The target is a bacterial phosphoesterase. Its site consists of a helix bearing both acidic and hydrophobic side chains, alongside lysine-rich strands and their connecting loops.

Target sequence: MDSMKIAVMSDTHGNVRMAVNALKKVERIDRFIHLGDHYQDAMEMGKKIDVPIEAVAGNTDTDSYPLVSREKIIEIDRIKIFITHGDIYKVKQGIDCLLEKAIEENAQVVLFGHTHFPLKQRIGKILFVNPGCVLTNNSHNSFALLNISKGKIKAKLIPL

Starting binder, an 80-residue miniprotein: QEPVFDDEDLSPETEELSNLAYNLFVAIFRKYRKRGNTEKYSEALSRLFRALQGYQDGSLTYEETLEIFIELLEDAERDQ

In silico complex, binder last:
Amino acid sequence: MDSMKIAVMSDTHGNVRMAVNALKKVERIDRFIHLGDHYQDAMEMGKKIDVPIEAVAGNTDTDSYPLVSREKIIEIDRIKIFITHGDIYKVKQGIDCLLEKAIEENAQVVLFGHTHFPLKQRIGKILFVNPGCVLTNNSHNSFALLNISKGKIKAKLIPL
Amino acid sequence: QEPVFDDEDLSPETEELSNLAYNLFVAIFRKYRKRGNTEKYSEALSRLFRALQGYQDGSLTYEETLEIFIELLEDAERDQ
């Protein structure tokens, strides 16, 4: 297999069935990342999808805090990925705090949520991706697909 | 769904401005944030990201954006 395909979702807020249905329309996913709100949604989705799952706790996941990380760093094909819900870094006010953290950690990809608005933005050699949200009665639901191959990164924002 | 992976989709101008924005952020951080000047840090960052956003949404040309970046860099590198 020449690439790693990673699905990224955030802010599903209990809409597990909708989220699972969206992922099943994708031809191939190798890993799933959930960025919180709610962490429990990722756990429930894991019972219905057959791929490795990474998840972090968001700002509304307070019951899970002692046991579930608020952020993670993972490495795939020597690409360092920083994963956070984003509330700690005040992402509703802009991505400057995330950029500071990404530089500090020498991360090449930053995955964050919280704003409910999808974002794909490259600053230098750092790629910032917010998959958006999966909410009822919302015409702008989305998720992200990452493709990592031979040390190269590509992201797509996929509307539901 | 699109199955094809493409590792380069930035124009040369967009890639240049993205790299300059990174370098400018580092300069602004060293000049203001690292030295505790939170007010000038916030002001410089606001100018940087507004210019980048203006380029991305078409309200600023490449040349207009570059001029703003150069002014910010000169300010960040000035000895007082």

All structures and binding effects here were computed, so however plausible, they remain predictions. The binder met the target through its N-terminal loop and helices 1 and 2. Each mutant was compared with the parent, meaning the best design up to that point.

The first mutant put tryptophan in place of Gln1, which had no steady contact, and methionine in place of Phe5, which lay against target Asn147, Ile153 and Lys154. Mutant and parent were predicted to be about equivalent. Trp1 only grazed target Ile158, and Met5 target Lys156, suggesting the loop was not yet firmly anchored.

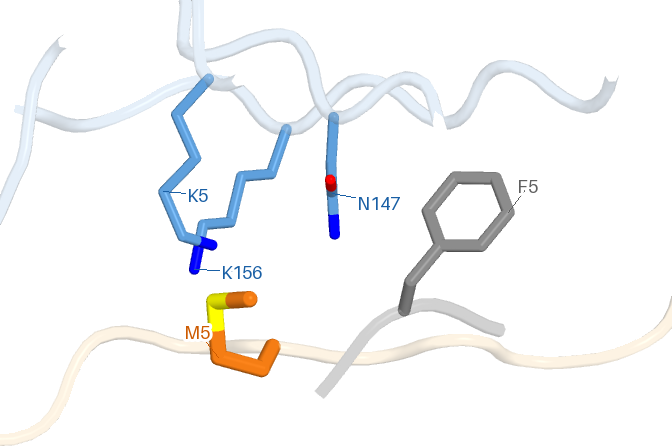
Methionine in place of Phe5 near target Asn147 and Lys156, with the old binder overlaid on the new pose (old side chain gray, new orange, target blue). Only one of the repeated predictions is pictured each time, with dashes for its possible hydrogen bonds; the discussion ignores those that don't recur across predictions.

Next came isoleucine in place of loop residue Leu10, which brushed target Arg122, with two helix 1 substitutions. Glutamate replaced Ser18, which hydrogen-bonded to the backbone of target Arg122 and Gly124, and isoleucine replaced Phe25, which covered target Leu99, Glu100 and Ile103. The short version: likely worse binding. No reliable pose emerged, so the cause could not be traced.

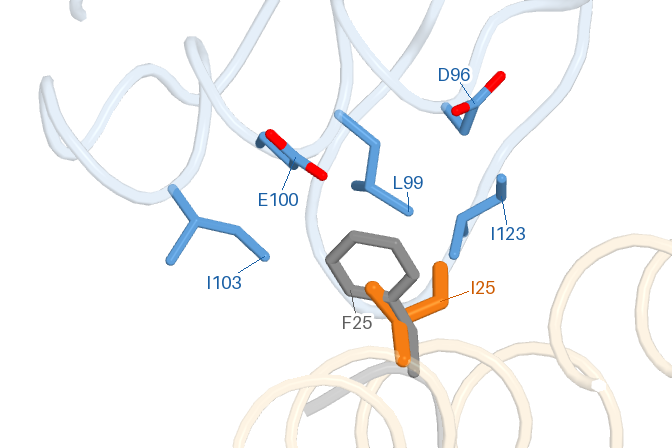
Isoleucine in place of Phe25, overlaid on the earlier pose near target Leu99, Glu100 and Ile103.

Leucine in place of Pro3, which had no stable contact, was paired with arginine in place of Phe29, which rested on target Glu100 from helix 1. Under this mutant, the predicted interaction was favoured, and it became the parent. Leu3 reached target Leu157, while Arg29 added a salt bridge to its packing on Glu100. A cation plausibly suited that carboxylate better than a ring, though either substitution could have helped.

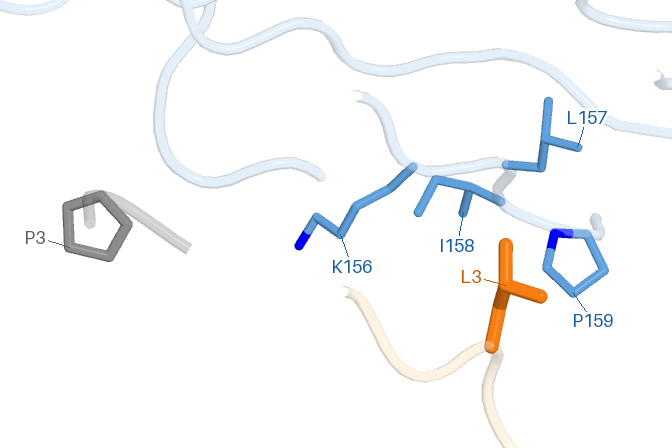
Leucine in place of Pro3 near target Leu157, with the old binder overlaid on the new pose.

Phenylalanine in place of Tyr22 removed the hydroxyl from a helix 1 ring lying on target Ile103, Ile123 and Gly124. This left modelled binding about where it was, and the parent stood. Phe22 touched the same residues, so the hydroxyl appeared dispensable.

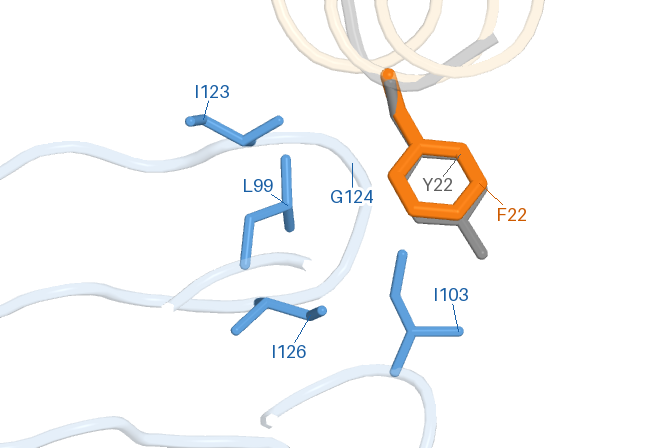
Phenylalanine in place of Tyr22 beside target Ile103, Ile123 and Gly124.

Another mutant had leucine in place of Val26 on helix 1, with arginine in place of Tyr41 and histidine in place of Ser46 on helix 2. Only Tyr41 had touched the target, lightly, at Glu100. Binding was expected to increase, and all three were carried forward. Leu26 just reached target Ile103, Arg41 and His46 made no steady contact, and binder Arg33 lost its bridge to Glu100, so the contacts did not explain the gain.

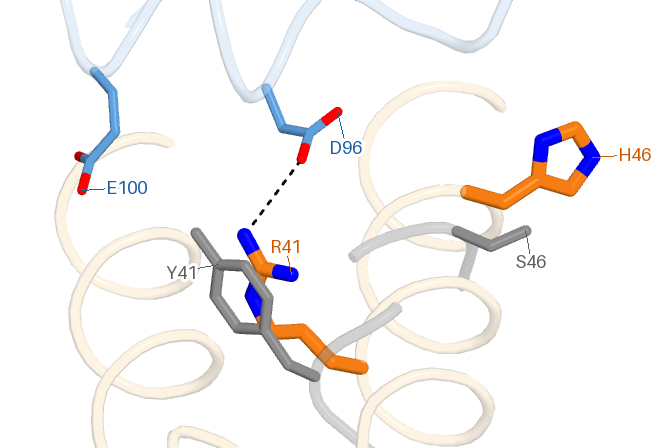
Arginine in place of Tyr41 and histidine in place of Ser46, near target Asp96 and Glu100.

Isoleucine was then tried in place of Phe49, which sat on helix 2 against target Ile95, Asp96, Leu99 and Ile123. The prediction came out better than the parent's, and Ile49 was kept. It gave up Ile123 but held the rest, while binder His46 gained a hydrogen bond to target Asp96, Val4 a backbone bond to target Ile153, and Asp9 a salt bridge to target Lys120. A smaller hydrophobe may have let the binder seat better.

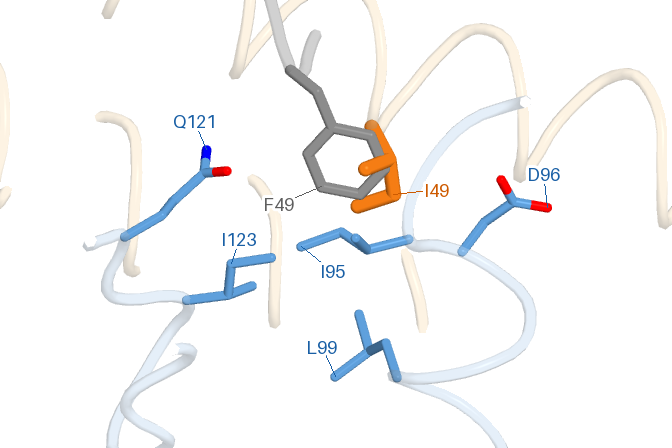
Isoleucine in place of Phe49 among target Ile95, Asp96, Leu99 and Ile123.

Histidine in place of Arg29 and tyrosine in place of Arg41 altered two partners of target Glu100, the latter by now salt-bridged to it. With them came asparagine in place of Gln53, a helix 2 residue hydrogen-bonded to target Gln121. In short, binding was likely far worse. Asn53 kept its bond and Tyr41 hydrogen-bonded to Glu100, but His29 lost contact. Removing both arginines was the probable cost, even though binder Arg33 regained its bridge.

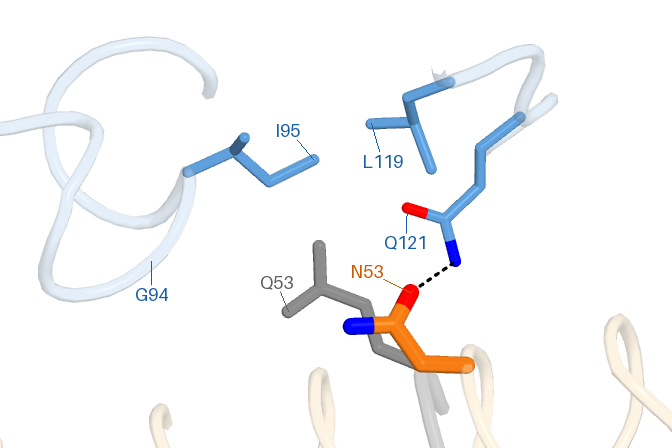
Asparagine in place of Gln53 near target Ile95 and Gln121.

Alanine in place of Val4, which touched target Lys152 and bonded to the Ile153 backbone, accompanied glutamate in place of Ile49, which lay on target Ile95, Asp96 and Leu99. The computed interaction was strongly disfavoured. The pose shifted and Ala4 lost contact. Glu49 bonded to the Ile95 backbone but left Leu99 and sat close to Asp96, where like charges probably repelled.

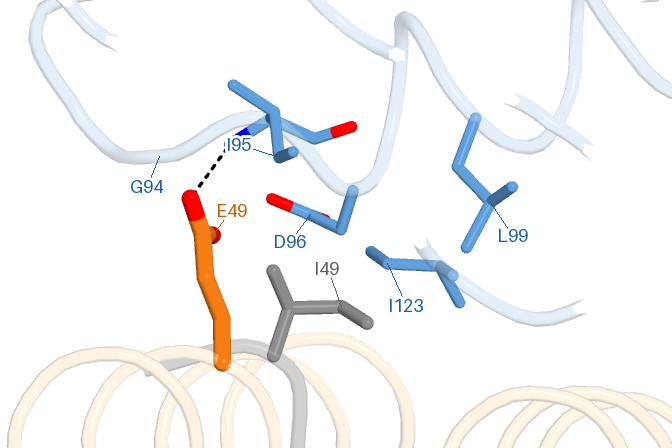
Glutamate in place of Ile49 near target Gly94, Ile95 and Asp96.

The next mutant carried histidine in place of Ser18, the partner of the target's Arg122 and Gly124 backbone, and tyrosine in place of Phe25, which now spanned target Asp96, Leu99, Glu100 and Ile103. Placed in the parent, these shifted predicted binding sharply for the worse. His18 lost the side-chain bond to Gly124, and Tyr25 no longer touched Asp96. Extra bulk at either position may have spoiled a close fit.

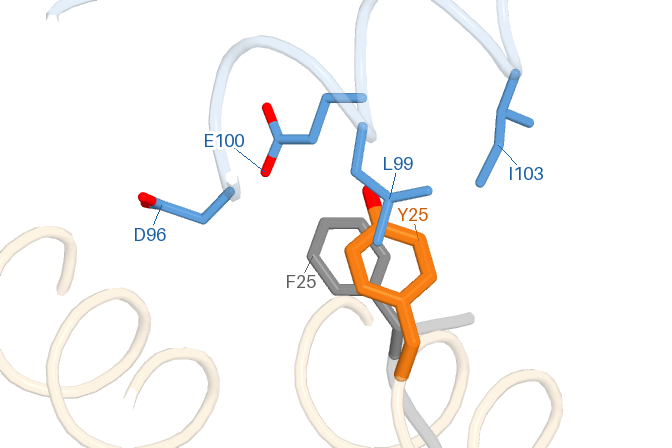
Tyrosine in place of Phe25 facing target Asp96, Leu99, Glu100 and Ile103.

Methionine in place of Phe25 changed that same contact with the target helix on its own. Binding was expected to decrease. Met25 held target Leu99 and Ile103 but not Asp96 or Glu100, suggesting that a flexible chain covered this patch less well than a flat phenyl ring.

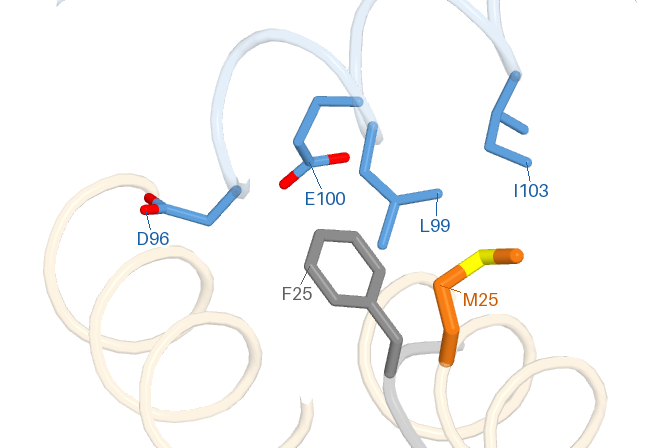
Methionine in place of Phe25 near target Leu99 and Ile103.

Tyrosine went in place of Phe5, by then nestled among target Arg122, Lys125, Ile126, Leu127 and Ile153, and methionine in place of Leu45, which skimmed target Asp96 and Glu100 from helix 2. The mutant was predicted to be worse than the parent. Met45 rested on Asp96, but Tyr5 moved to target Lys120, and binder Asp6, Asp7 and Asp9 lost polar contacts. The hydroxyl may have fitted the pocket poorly, dislodging the loop.

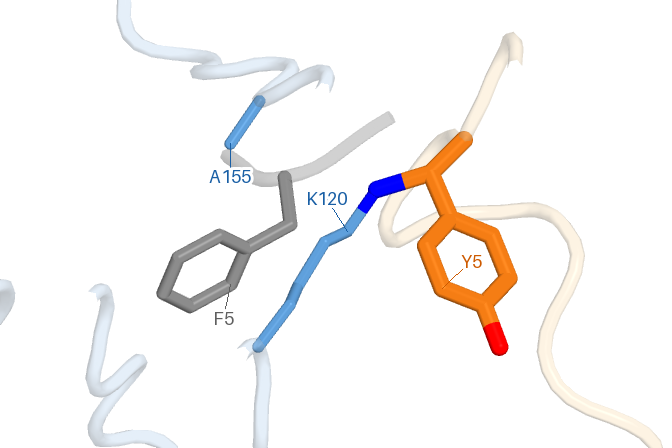
Tyrosine in place of Phe5 near target Lys120 and Ala155, with the old binder overlaid on the new pose.

Tyrosine in place of Leu3, then touching target Ile79 and Gln108, was combined with lysine in place of Arg41, bridged to target Glu100, and alanine in place of Gln56, hydrogen-bonded from helix 2 to target Lys120 and Gln121. The upshot was likely no change, so none was kept. Tyr3 lay on target Gln108 and Gly151, while Lys41 and Ala56 only brushed Glu100 and Gln121, respectively. The lost bonds were either minor or offset.

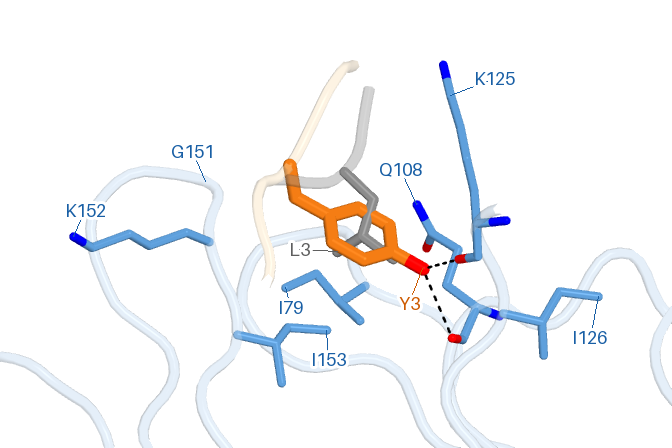
Tyrosine in place of Leu3 near target Gln108 and Gly151.

Glutamine in place of Ser18, at the target's Arg122 and Gly124 backbone, came with glutamate in place of Tyr22, which covered target Ile103, Ile123 and Gly124. Under this pair, the modelled interaction was disfavoured. Gln18 still bonded to both residues but lost the backbone-to-backbone link, and Glu22 touched only target Lys125. Uncovering the isoleucines probably contributed.

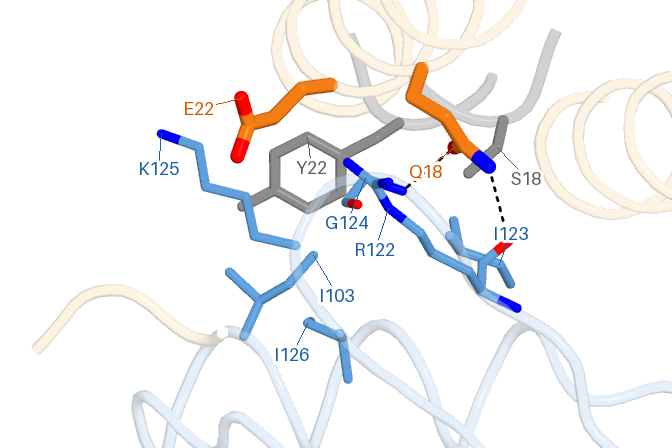
Glutamine in place of Ser18 and glutamate in place of Tyr22, near target Ile103 and Arg122 through Ile126.

Aspartate in place of Leu3 put a charge where the loop met target Ile79 and Gln108. Predicted binding stayed about where it was, as did the parent. Asp3 made a backbone hydrogen bond with target Lys152, while binder Asp7 and Asp9 lost salt bridges. Position 3 seemed broadly tolerant.

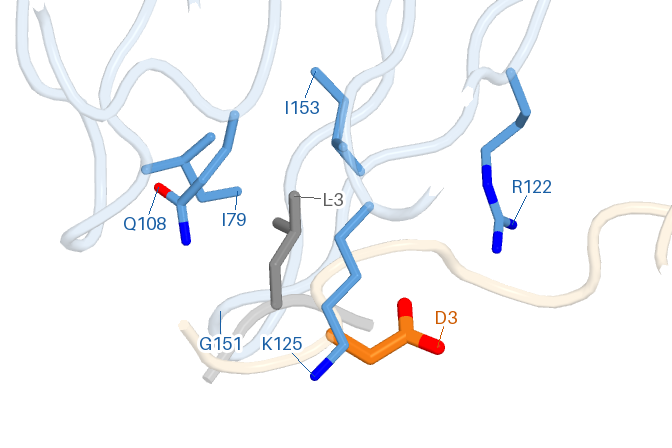
Aspartate in place of Leu3 near target Ile79, Gln108 and Gly151.

Lysine went in place of Asp6, which bonded to the target's Ile153 backbone and bridged to its Lys154. Tyrosine also replaced Ser18, bonded to target Arg122 and Gly124, and alanine replaced Arg50, which grazed target Gln93 from helix 2. Binding was expected to fall steeply. The pose moved, Lys6 and Ala50 had no steady contact, and Tyr18 lay on Arg122 without serine's side-chain bonds. Charge reversal beside Lys154 and crowding at position 18 were both plausible causes.

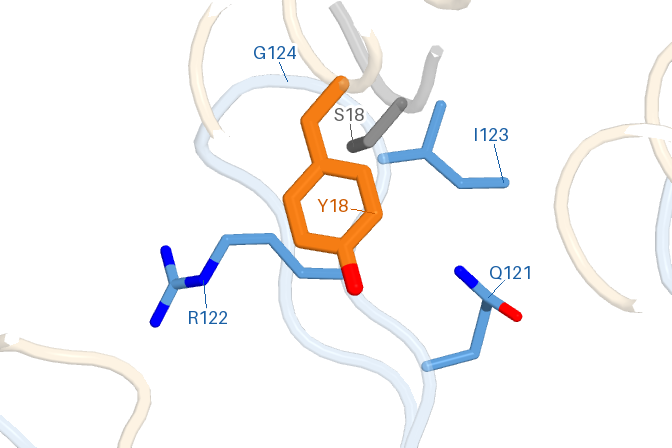
Tyrosine in place of Ser18 beside target Arg122 and Gly124.

Glycine in place of Asp9, the loop residue bridged to target Lys120, was tried with phenylalanine in place of Leu52, which touched target Ile123 from helix 2. The prediction was better than the parent's, and both were kept. Gly9 made no stable contact, but Phe52 covered Gln121 as well as Ile123, binder Tyr22 reached target Ile126, and binder Gln53 reached target Ile95. Broader packing may have outweighed the lost bridge, though neither substitution was tested alone.

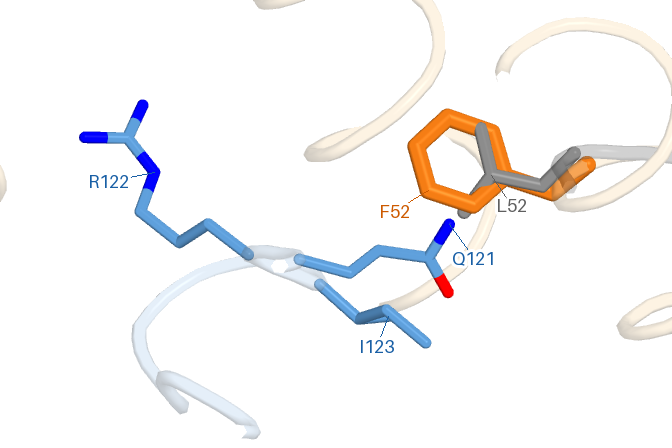
Phenylalanine in place of Leu52 beside target Gln121 and Ile123.

Proline in place of Val4 altered a residue now only lightly touching target Gly151, Lys152 and Ile153. Binding likely did not change, and valine stayed. Pro4 met target Gln108 and made a backbone bond to Ile153, contacts that apparently added little.

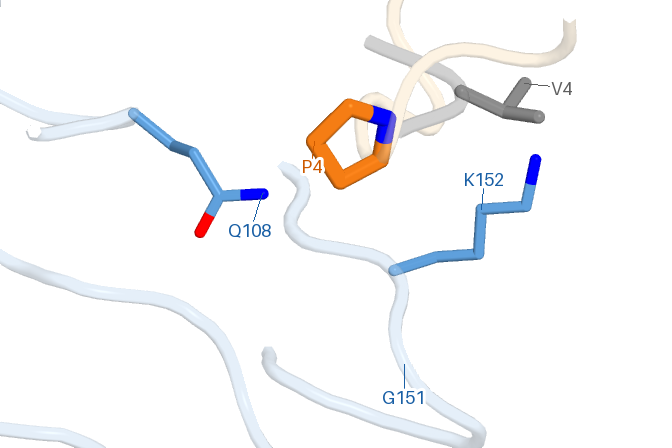
Proline in place of Val4 near target Gln108, Gly151 and Lys152.

The best design was therefore the Gly9 and Phe52 mutant, which also inherited Leu3, Leu26, Arg29, Arg41, His46 and Ile49. It had a confidently modelled interface and was predicted to bind far better than the start.

Final binder: QELVFDDEGLSPETEELSNLAYNLFLAIRRKYRKRGNTEKRSEALHRLIRAFQGYQDGSLTYEETLEIFIELLEDAERDQ

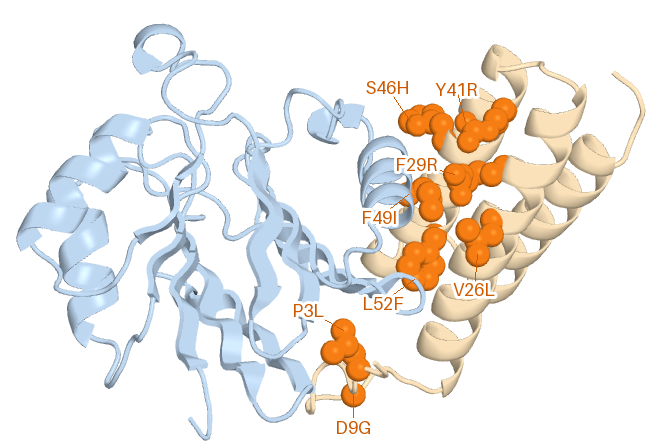
The final complex, with the target pale blue, the binder pale orange and the changed side chains as orange spheres.

Overall, the predictions favoured hydrophobic cover for target Ile95, Leu99, Ile103 and Ile123: phenylalanine at binder position 25, an aromatic ring at 22, isoleucine rather than phenylalanine at 49, and probably phenylalanine at 52. Around that core, the preferred designs offered arginines at 29 and 41 to target Glu100, His46 to target Asp96, Glu15 to target Arg122, and a small serine at 18 to the backbone of target Arg122 and Gly124. In the loop, Phe5 sat against target Ile126, Leu127 and Ile153, with Asp6 bonded to the Ile153 backbone, while position 3 tolerated varied chemistry.

The predictions argued against replacing Phe25 and, on evidence from combined substitutions only, against anything larger than serine at 18, acids at 22 or 49, tyrosine at 5, lysine at 6, or removing both arginines that faced target Glu100.